Designing a minibinder against an actinomycete polyketide cyclase family protein

A tryptophan on one of the target's helices was the landmark of this binding site, lying among leucines, methionines and prolines, with lysines and arginines nearby. The target was a polyketide cyclase/dehydrase/lipid transport protein from Actinomycetes, and the binder was a 63-residue miniprotein with two helices joined by a long, partly acidic loop. Every structure and effect on binding described here came from computation rather than experiment.

Target sequence: MVEARAQQTMACEPEEFLEFVLDVERYSQVDDKLGNFDWVRRDGNRVEFKFHPGMPGIPSPSPKLVPTMVAEAVLTPGKRVDVGLAPLPKSKLWHRLMTFNASFACEPVDNGTLVTRTMTIEPARAFRWLLNPILRRKLQPNIESEVENARTYIAEHGLSHPEPRTTD

Starting binder: MKFSPAALFMAAAAIEALREYRKNGKYSISFDEEEEEEVELTEEELKQFVKYAKRLLLAQIFN

Each variant was made from the best design up to that point, called the parent, and compared with it. All substitutions were in the binder.

1. With p.Gln60Glu, the binder was predicted to outperform the starting design, and it became the parent. Position 60, in the second helix, kept its backbone hydrogen bond to target Lys138 and added packing against target Pro56. The binder's Met1 also gained contacts with target Pro141, Asn142 and Ser145. A negative charge may suit the neighborhood of Lys138, although no salt bridge appeared.

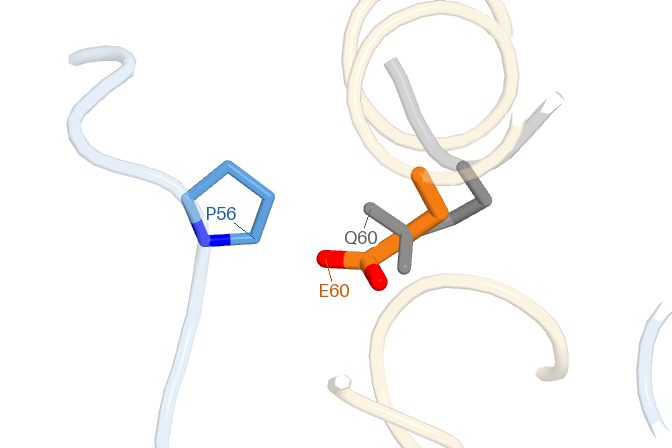
The p.Gln60Glu substitution beside target Pro56, with the old side chain in gray, the new one in orange and the target in blue. Each close-up shows one of several predicted models, with close polar atoms joined by dashes; the description keeps to bonds found in a majority of the models.

2. The binder was next modified by p.Leu56Tyr, and its predicted affinity fell sharply. In the second helix, leucine had rested against target Met55, Pro56 and Ile58. Tyrosine kept Met55 and Ile58 but lost Pro56, as did the binder's Ala7. A rigid ring with a polar tip may have fitted this greasy loop less well than a branched aliphatic chain.

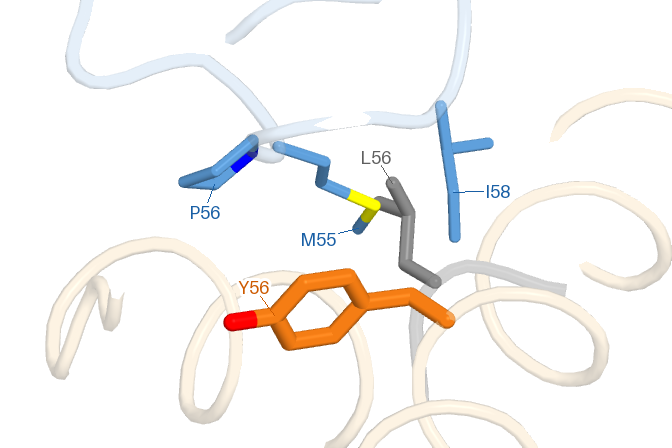
The p.Leu56Tyr substitution with target Met55, Pro56 and Ile58.

3. The p.Phe3Thr variant was predicted to bind less strongly than the parent. Phe3, in the binder's N-terminal loop, had packed against target Leu135, Lys138, Leu139 and Asn142, while its backbone hydrogen-bonded to target Asp32. Threonine only grazed the surface, and Met1 lost its hold on the nearby target residues. The small, polar side chain was probably unable to fill the ring's place.

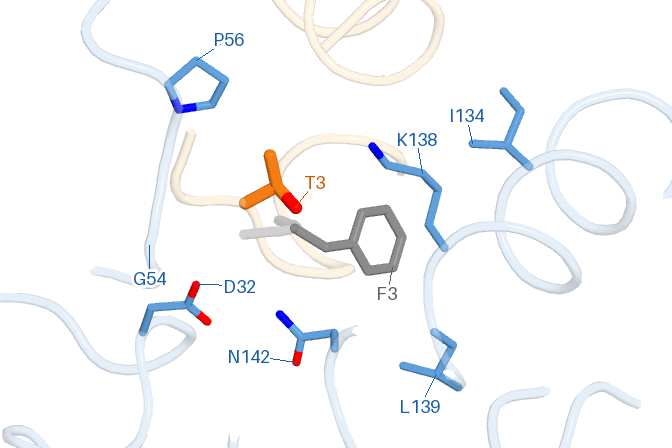
The p.Phe3Thr substitution among target residues including Asp32, Lys138, Leu139 and Asn142.

4. Together, p.Ala12Ile, p.Arg19Ile and p.Ile61Trp weakened predicted binding. In the first helix, Ile12 extended alanine's contact with target Phe127 to Leu97 and Leu131, while Ile19 lost arginine's faint touch on target Ala126 and Phe127. In the second helix, Trp61 made the same contacts as isoleucine. The binder's Glu16 stopped packing on target Arg96. Extra hydrophobic contact was not enough, though the loss could not be assigned to one substitution.

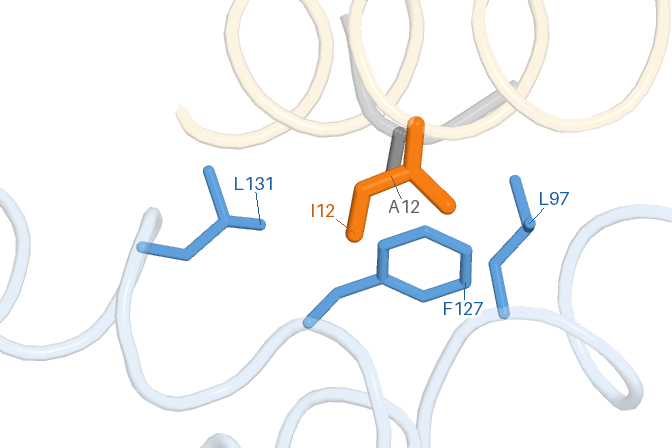
The p.Ala12Ile substitution with target Leu97, Phe127 and Leu131.

5. The binder bearing p.Phe3His, p.Ala12Leu and p.Arg55Phe fell far below the parent in the predictions. His3 made no lasting contact where phenylalanine had been well packed, and Met1 again lost contacts. Leu12 added target Leu131, and Phe55 lay against target Ile58 as arginine had. Given the threonine result, the polar ring at position 3 was a plausible cause, but it was not tested alone.

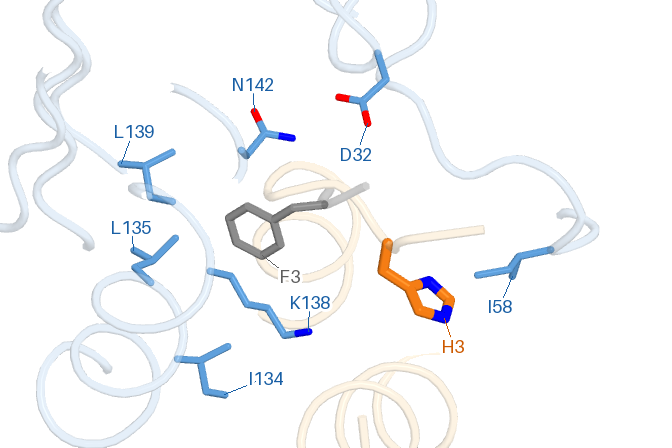
The p.Phe3His substitution among target residues including Leu135, Lys138, Leu139 and Asn142.

6. With p.Phe3Val, the binder was predicted to underperform the parent. Valine touched target Lys33, Lys138 and Asn142 but did not reach Leu135 or Leu139. A new salt bridge between binder Glu60 and target Lys138 did not make up the difference. Hydrophobicity alone seemed insufficient at position 3 without the reach of the phenyl ring.

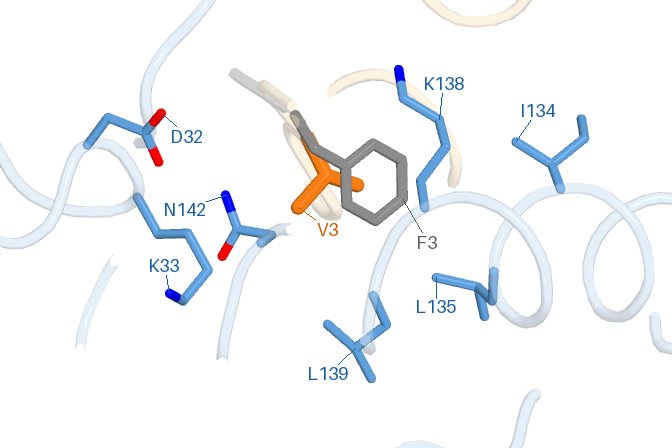
The p.Phe3Val substitution among target residues including Lys33, Leu135, Lys138, Leu139 and Asn142.

7. After p.Ile29Asn, p.Glu45Tyr and p.Glu60Lys were introduced, predicted affinity fell steeply. The variant could not be placed reliably on the target, so its contacts were unknown. In the parent, Ile29 in the long loop had only brushed target Leu93, while Glu45 in the second helix had formed a salt bridge with target Lys64. Removing that acid and putting a positive charge near target Lys138 could both have hurt.

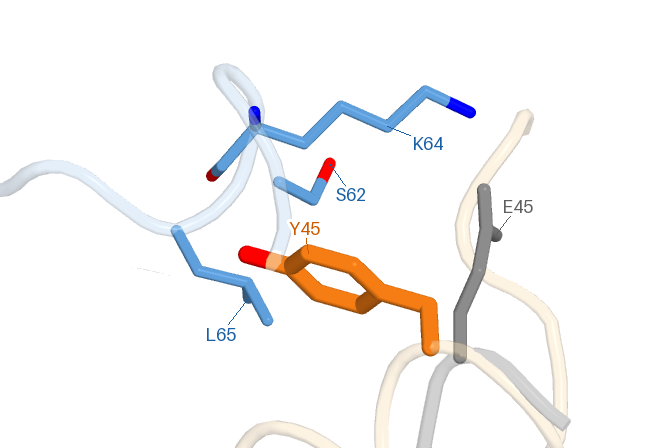
The p.Glu45Tyr substitution, with the variant laid onto the parent's pose, near target Ser62, Lys64 and Leu65.

8. The p.Glu34Asp variant was expected to bind about as strongly as the parent, which was retained. In the long loop, aspartate preserved the hydrogen bond to target Trp39 and the packing against Trp39 and Lys50, but the shorter side chain lost the salt bridge to Lys50. That bridge may have mattered little, particularly as the negative charge remained.

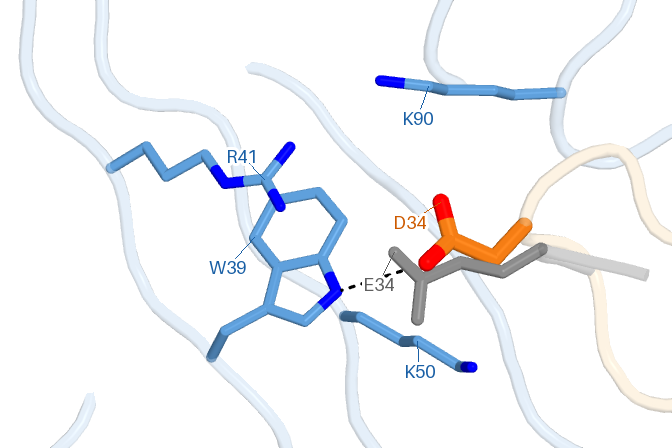
The p.Glu34Asp substitution with target Trp39, Arg41, Lys50 and Lys90.

9. The computed effect of p.Phe3Lys was to weaken binding. Lysine lay against target Gly54 and Met55, with a backbone hydrogen bond to Asn142, and the binder's Ser4 picked up new contacts. Like the other replacements for Phe3, however, it gave up target Leu135 and Leu139, which suggested that covering these leucines was the ring's main contribution.

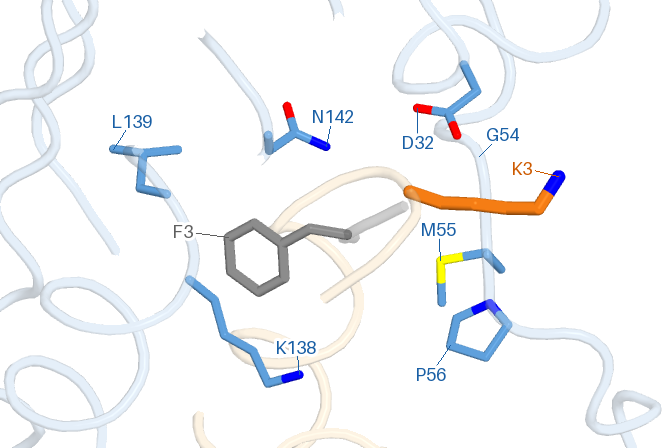
The p.Phe3Lys substitution among target residues including Gly54, Met55, Lys138, Leu139 and Asn142.

10. The binder bearing p.Glu33Gly outperformed the parent in the predictions and replaced it. Glu33, in the long loop, had packed against target Met69, Val70, Ser91 and Trp94 and made hydrogen bonds there. Glycine gave up the side-chain contacts but formed backbone-to-backbone hydrogen bonds with target Thr68 and Ser91, and the binder's Asp32 gained a hydrogen bond to Thr68. Glycine's flexibility may have let the loop settle closer, while avoiding the cost of partly burying a charge.

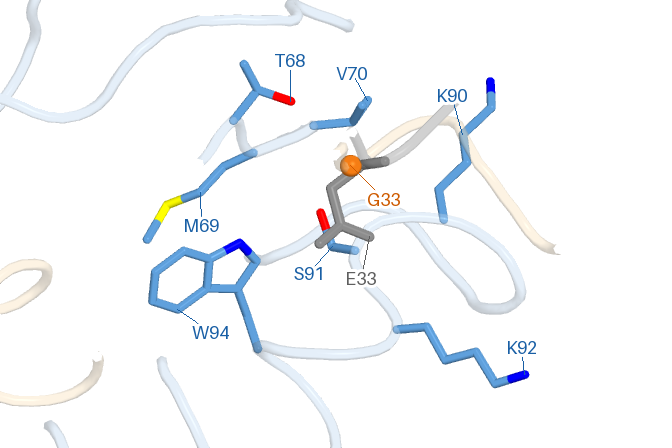
The p.Glu33Gly substitution among target residues including Thr68, Met69, Val70, Ser91 and Trp94.

11. With p.Tyr52Ala, the binder was predicted to perform far worse than its new parent. From the second helix, tyrosine had spread across target Ile58, Ser60 and Pro61, whereas alanine scarcely reached Ile58. Aromatic rings stack well against proline, and losing that broad surface probably outweighed the packing gained elsewhere.

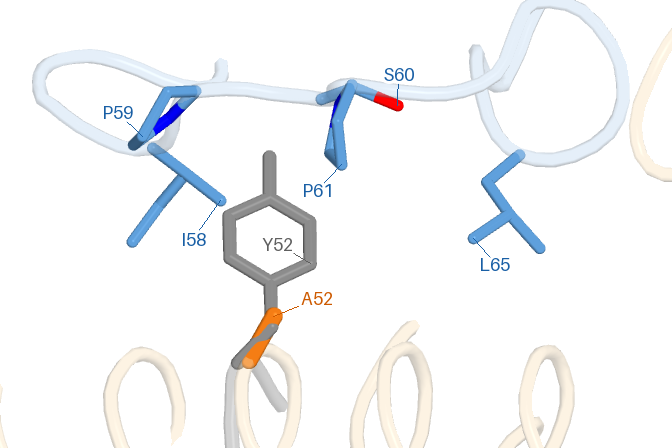
The p.Tyr52Ala substitution with target Ile58, Pro59, Ser60, Pro61 and Leu65.

12. The binder was then modified by p.Lys2Trp, p.Leu8Ile and p.Glu38Arg, and its modelled affinity dropped markedly. Position 2 shifted from target Asp32 to Met55 and Pro56, and neighboring binder residues lost backbone hydrogen bonds. In the first helix, Ile8 kept target Ile134 and Leu135 and added Leu131. In the long loop, Arg38 lost glutamate's salt bridge to target Arg96. Charge reversal and a disturbed N-terminus were both possible explanations.

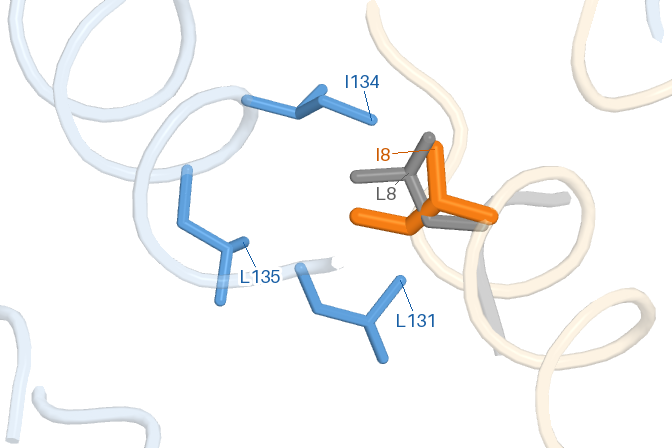
The p.Leu8Ile substitution with target Leu131, Ile134 and Leu135.

13. The p.Phe31Tyr variant was predicted to bind less strongly. Phe31, in the long loop, had packed on target Leu65 and Leu93 and paired its backbone with that of Thr68. Tyrosine additionally touched target Val66, Pro67 and Trp94, but the backbone bond disappeared. Accommodating the hydroxyl may have pulled the loop out of position.

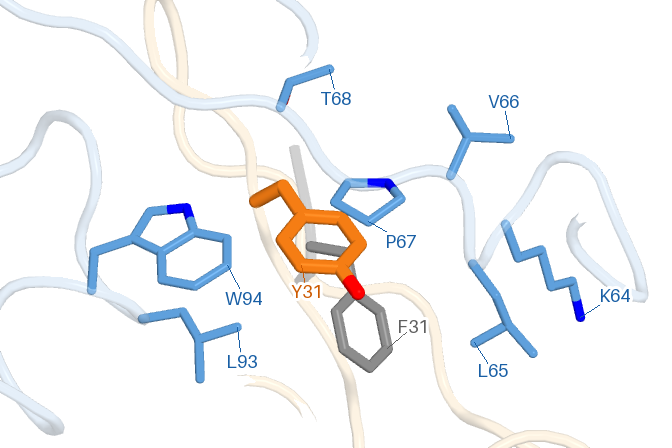
The p.Phe31Tyr substitution among target residues including Leu65, Pro67, Thr68, Leu93 and Trp94.

14. Making p.Ala6Ile weakened binding in the model. Near the start of the first helix, alanine had nestled against target Pro53, Met55 and Trp94. Isoleucine reached Phe51 and Met69 but lost Met55, while the binder's Met1, Phe3 and Ala7 each lost contact with part of the target. The larger, branched side chain may have nudged this end of the binder out of place.

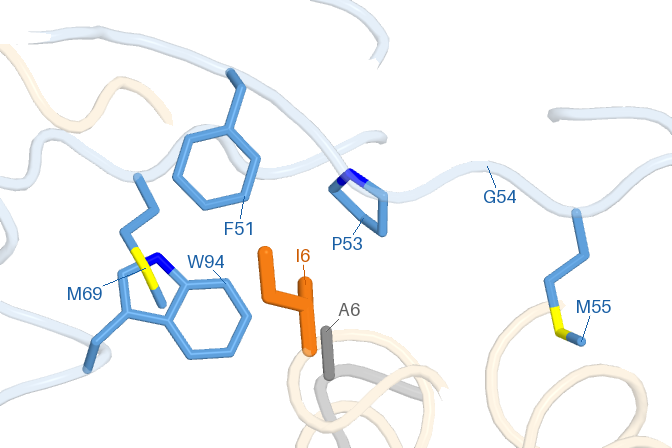
The p.Ala6Ile substitution among target residues including Phe51, Pro53, Met55, Met69 and Trp94.

15. The binder bearing p.Pro5Ser, p.Tyr52His and p.Ile61Ala was computed to underperform the parent by a wide margin. Ser5, in the first helix, lost proline's packing on target Lys33 and Ile121. His52 kept target Ile58 and Pro61 but lost Ser60, and Ala61 lost target Ile134, leaving a backbone hydrogen bond to Arg137. Each substitution removed nonpolar surface, so the cost may have been shared.

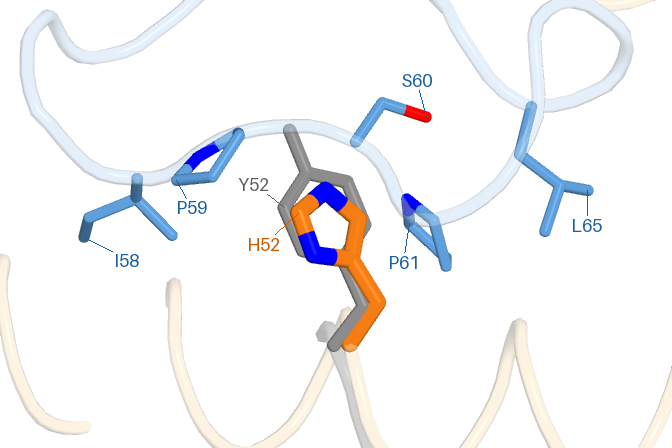
The p.Tyr52His substitution with target Ile58, Pro59, Ser60, Pro61 and Leu65.

16. With p.Glu16Leu, p.Tyr27Ala and p.Phe31Leu, the binder was predicted to outperform the parent, and all three were carried forward. Leu16, in the first helix, still packed on target Arg96, and the binder's Glu20 took over the salt bridge. Position 27, in the long loop, had no stable target contact before or after. Leu31 traded target Leu93 for Pro67, keeping Leu65 and, unlike tyrosine, the backbone bond to Thr68. Binder Phe9 and Ala13 gained packing on target Leu135 and Leu93, respectively. The first helix may have seated better, but no substitution could be credited individually.

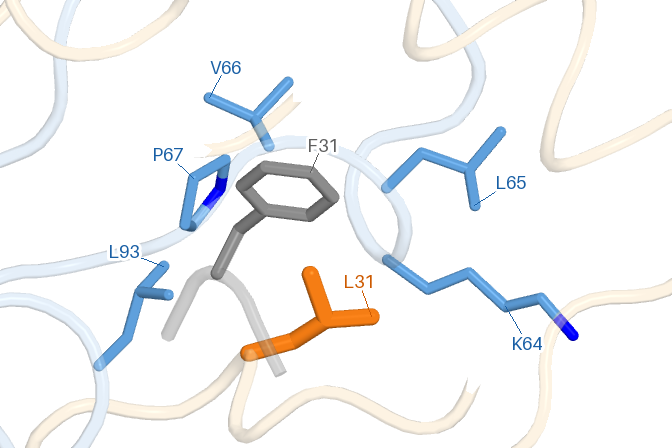
The p.Phe31Leu substitution with target Lys64, Leu65, Val66, Pro67 and Leu93.

17. Once p.Ala12Tyr, p.Glu35Ala and p.Leu56Phe were introduced, predicted affinity fell sharply. Tyr12 added target Ala124 and Ala126 to alanine's contacts, position 35 in the long loop still only skimmed target Pro89, and Phe56 touched the same residues as leucine. The salt bridge from binder Glu20 to target Arg96 was lost. These contacts hardly explained so large a drop, though earlier variants with more bulk at position 12 or a ring at 56 had also fared poorly.

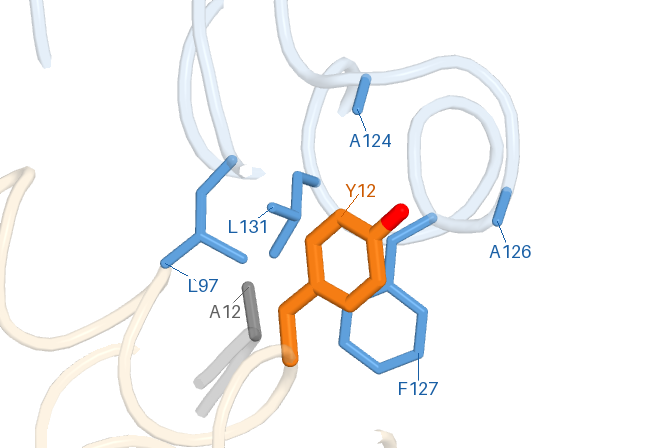
The p.Ala12Tyr substitution with target Leu97, Ala124, Ala126, Phe127 and Leu131.

The best design overall was variant 16, which carried p.Glu16Leu, p.Tyr27Ala, p.Phe31Leu, p.Glu33Gly and p.Gln60Glu. It had a confidently modelled interface and was predicted to bind far better than the starting design.

Final binder: MKFSPAALFMAAAAILALREYRKNGKASISLDGEEEEEVELTEEELKQFVKYAKRLLLAEIFN

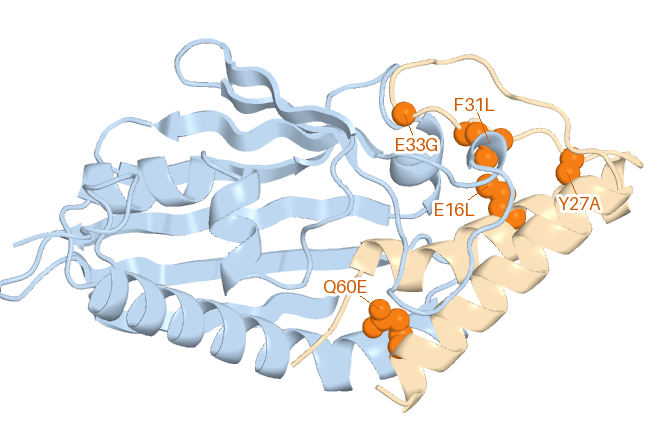
The final complex, with the target in pale blue, the binder in pale orange and the side chains that differ from the start as orange spheres.

Against this target, the predictions favored well-fitted hydrophobic side chains: Phe3 on target Leu135 and Leu139, Tyr52 across the target loop from Ile58 to Pro61, and Leu56 beside target Met55 and Ile58. Binder Phe9 also made broad contact with target Trp94 and its nonpolar surroundings, although it was never varied. In the long loop, they favored glycine at 33 and a nonpolar residue at 31, allowing backbone hydrogen bonds to target Thr68 and Ser91. Glutamate was preferred to glutamine at 60, and the best design kept acids facing target Lys50, Lys64, Lys92 and Arg96, though individual salt bridges could be dispensable.

The predictions argued against replacing Phe3, shrinking Tyr52, enlarging Ala6 and putting tyrosine at 31 or 56. Bulk at position 12 and acid-to-base swaps at 38 or 60 also looked unfavorable, but were tested only in combination. Overall, the models favored side chains that fitted the available space and preserved the backbone's hydrogen bonds over those that simply touched more of the target.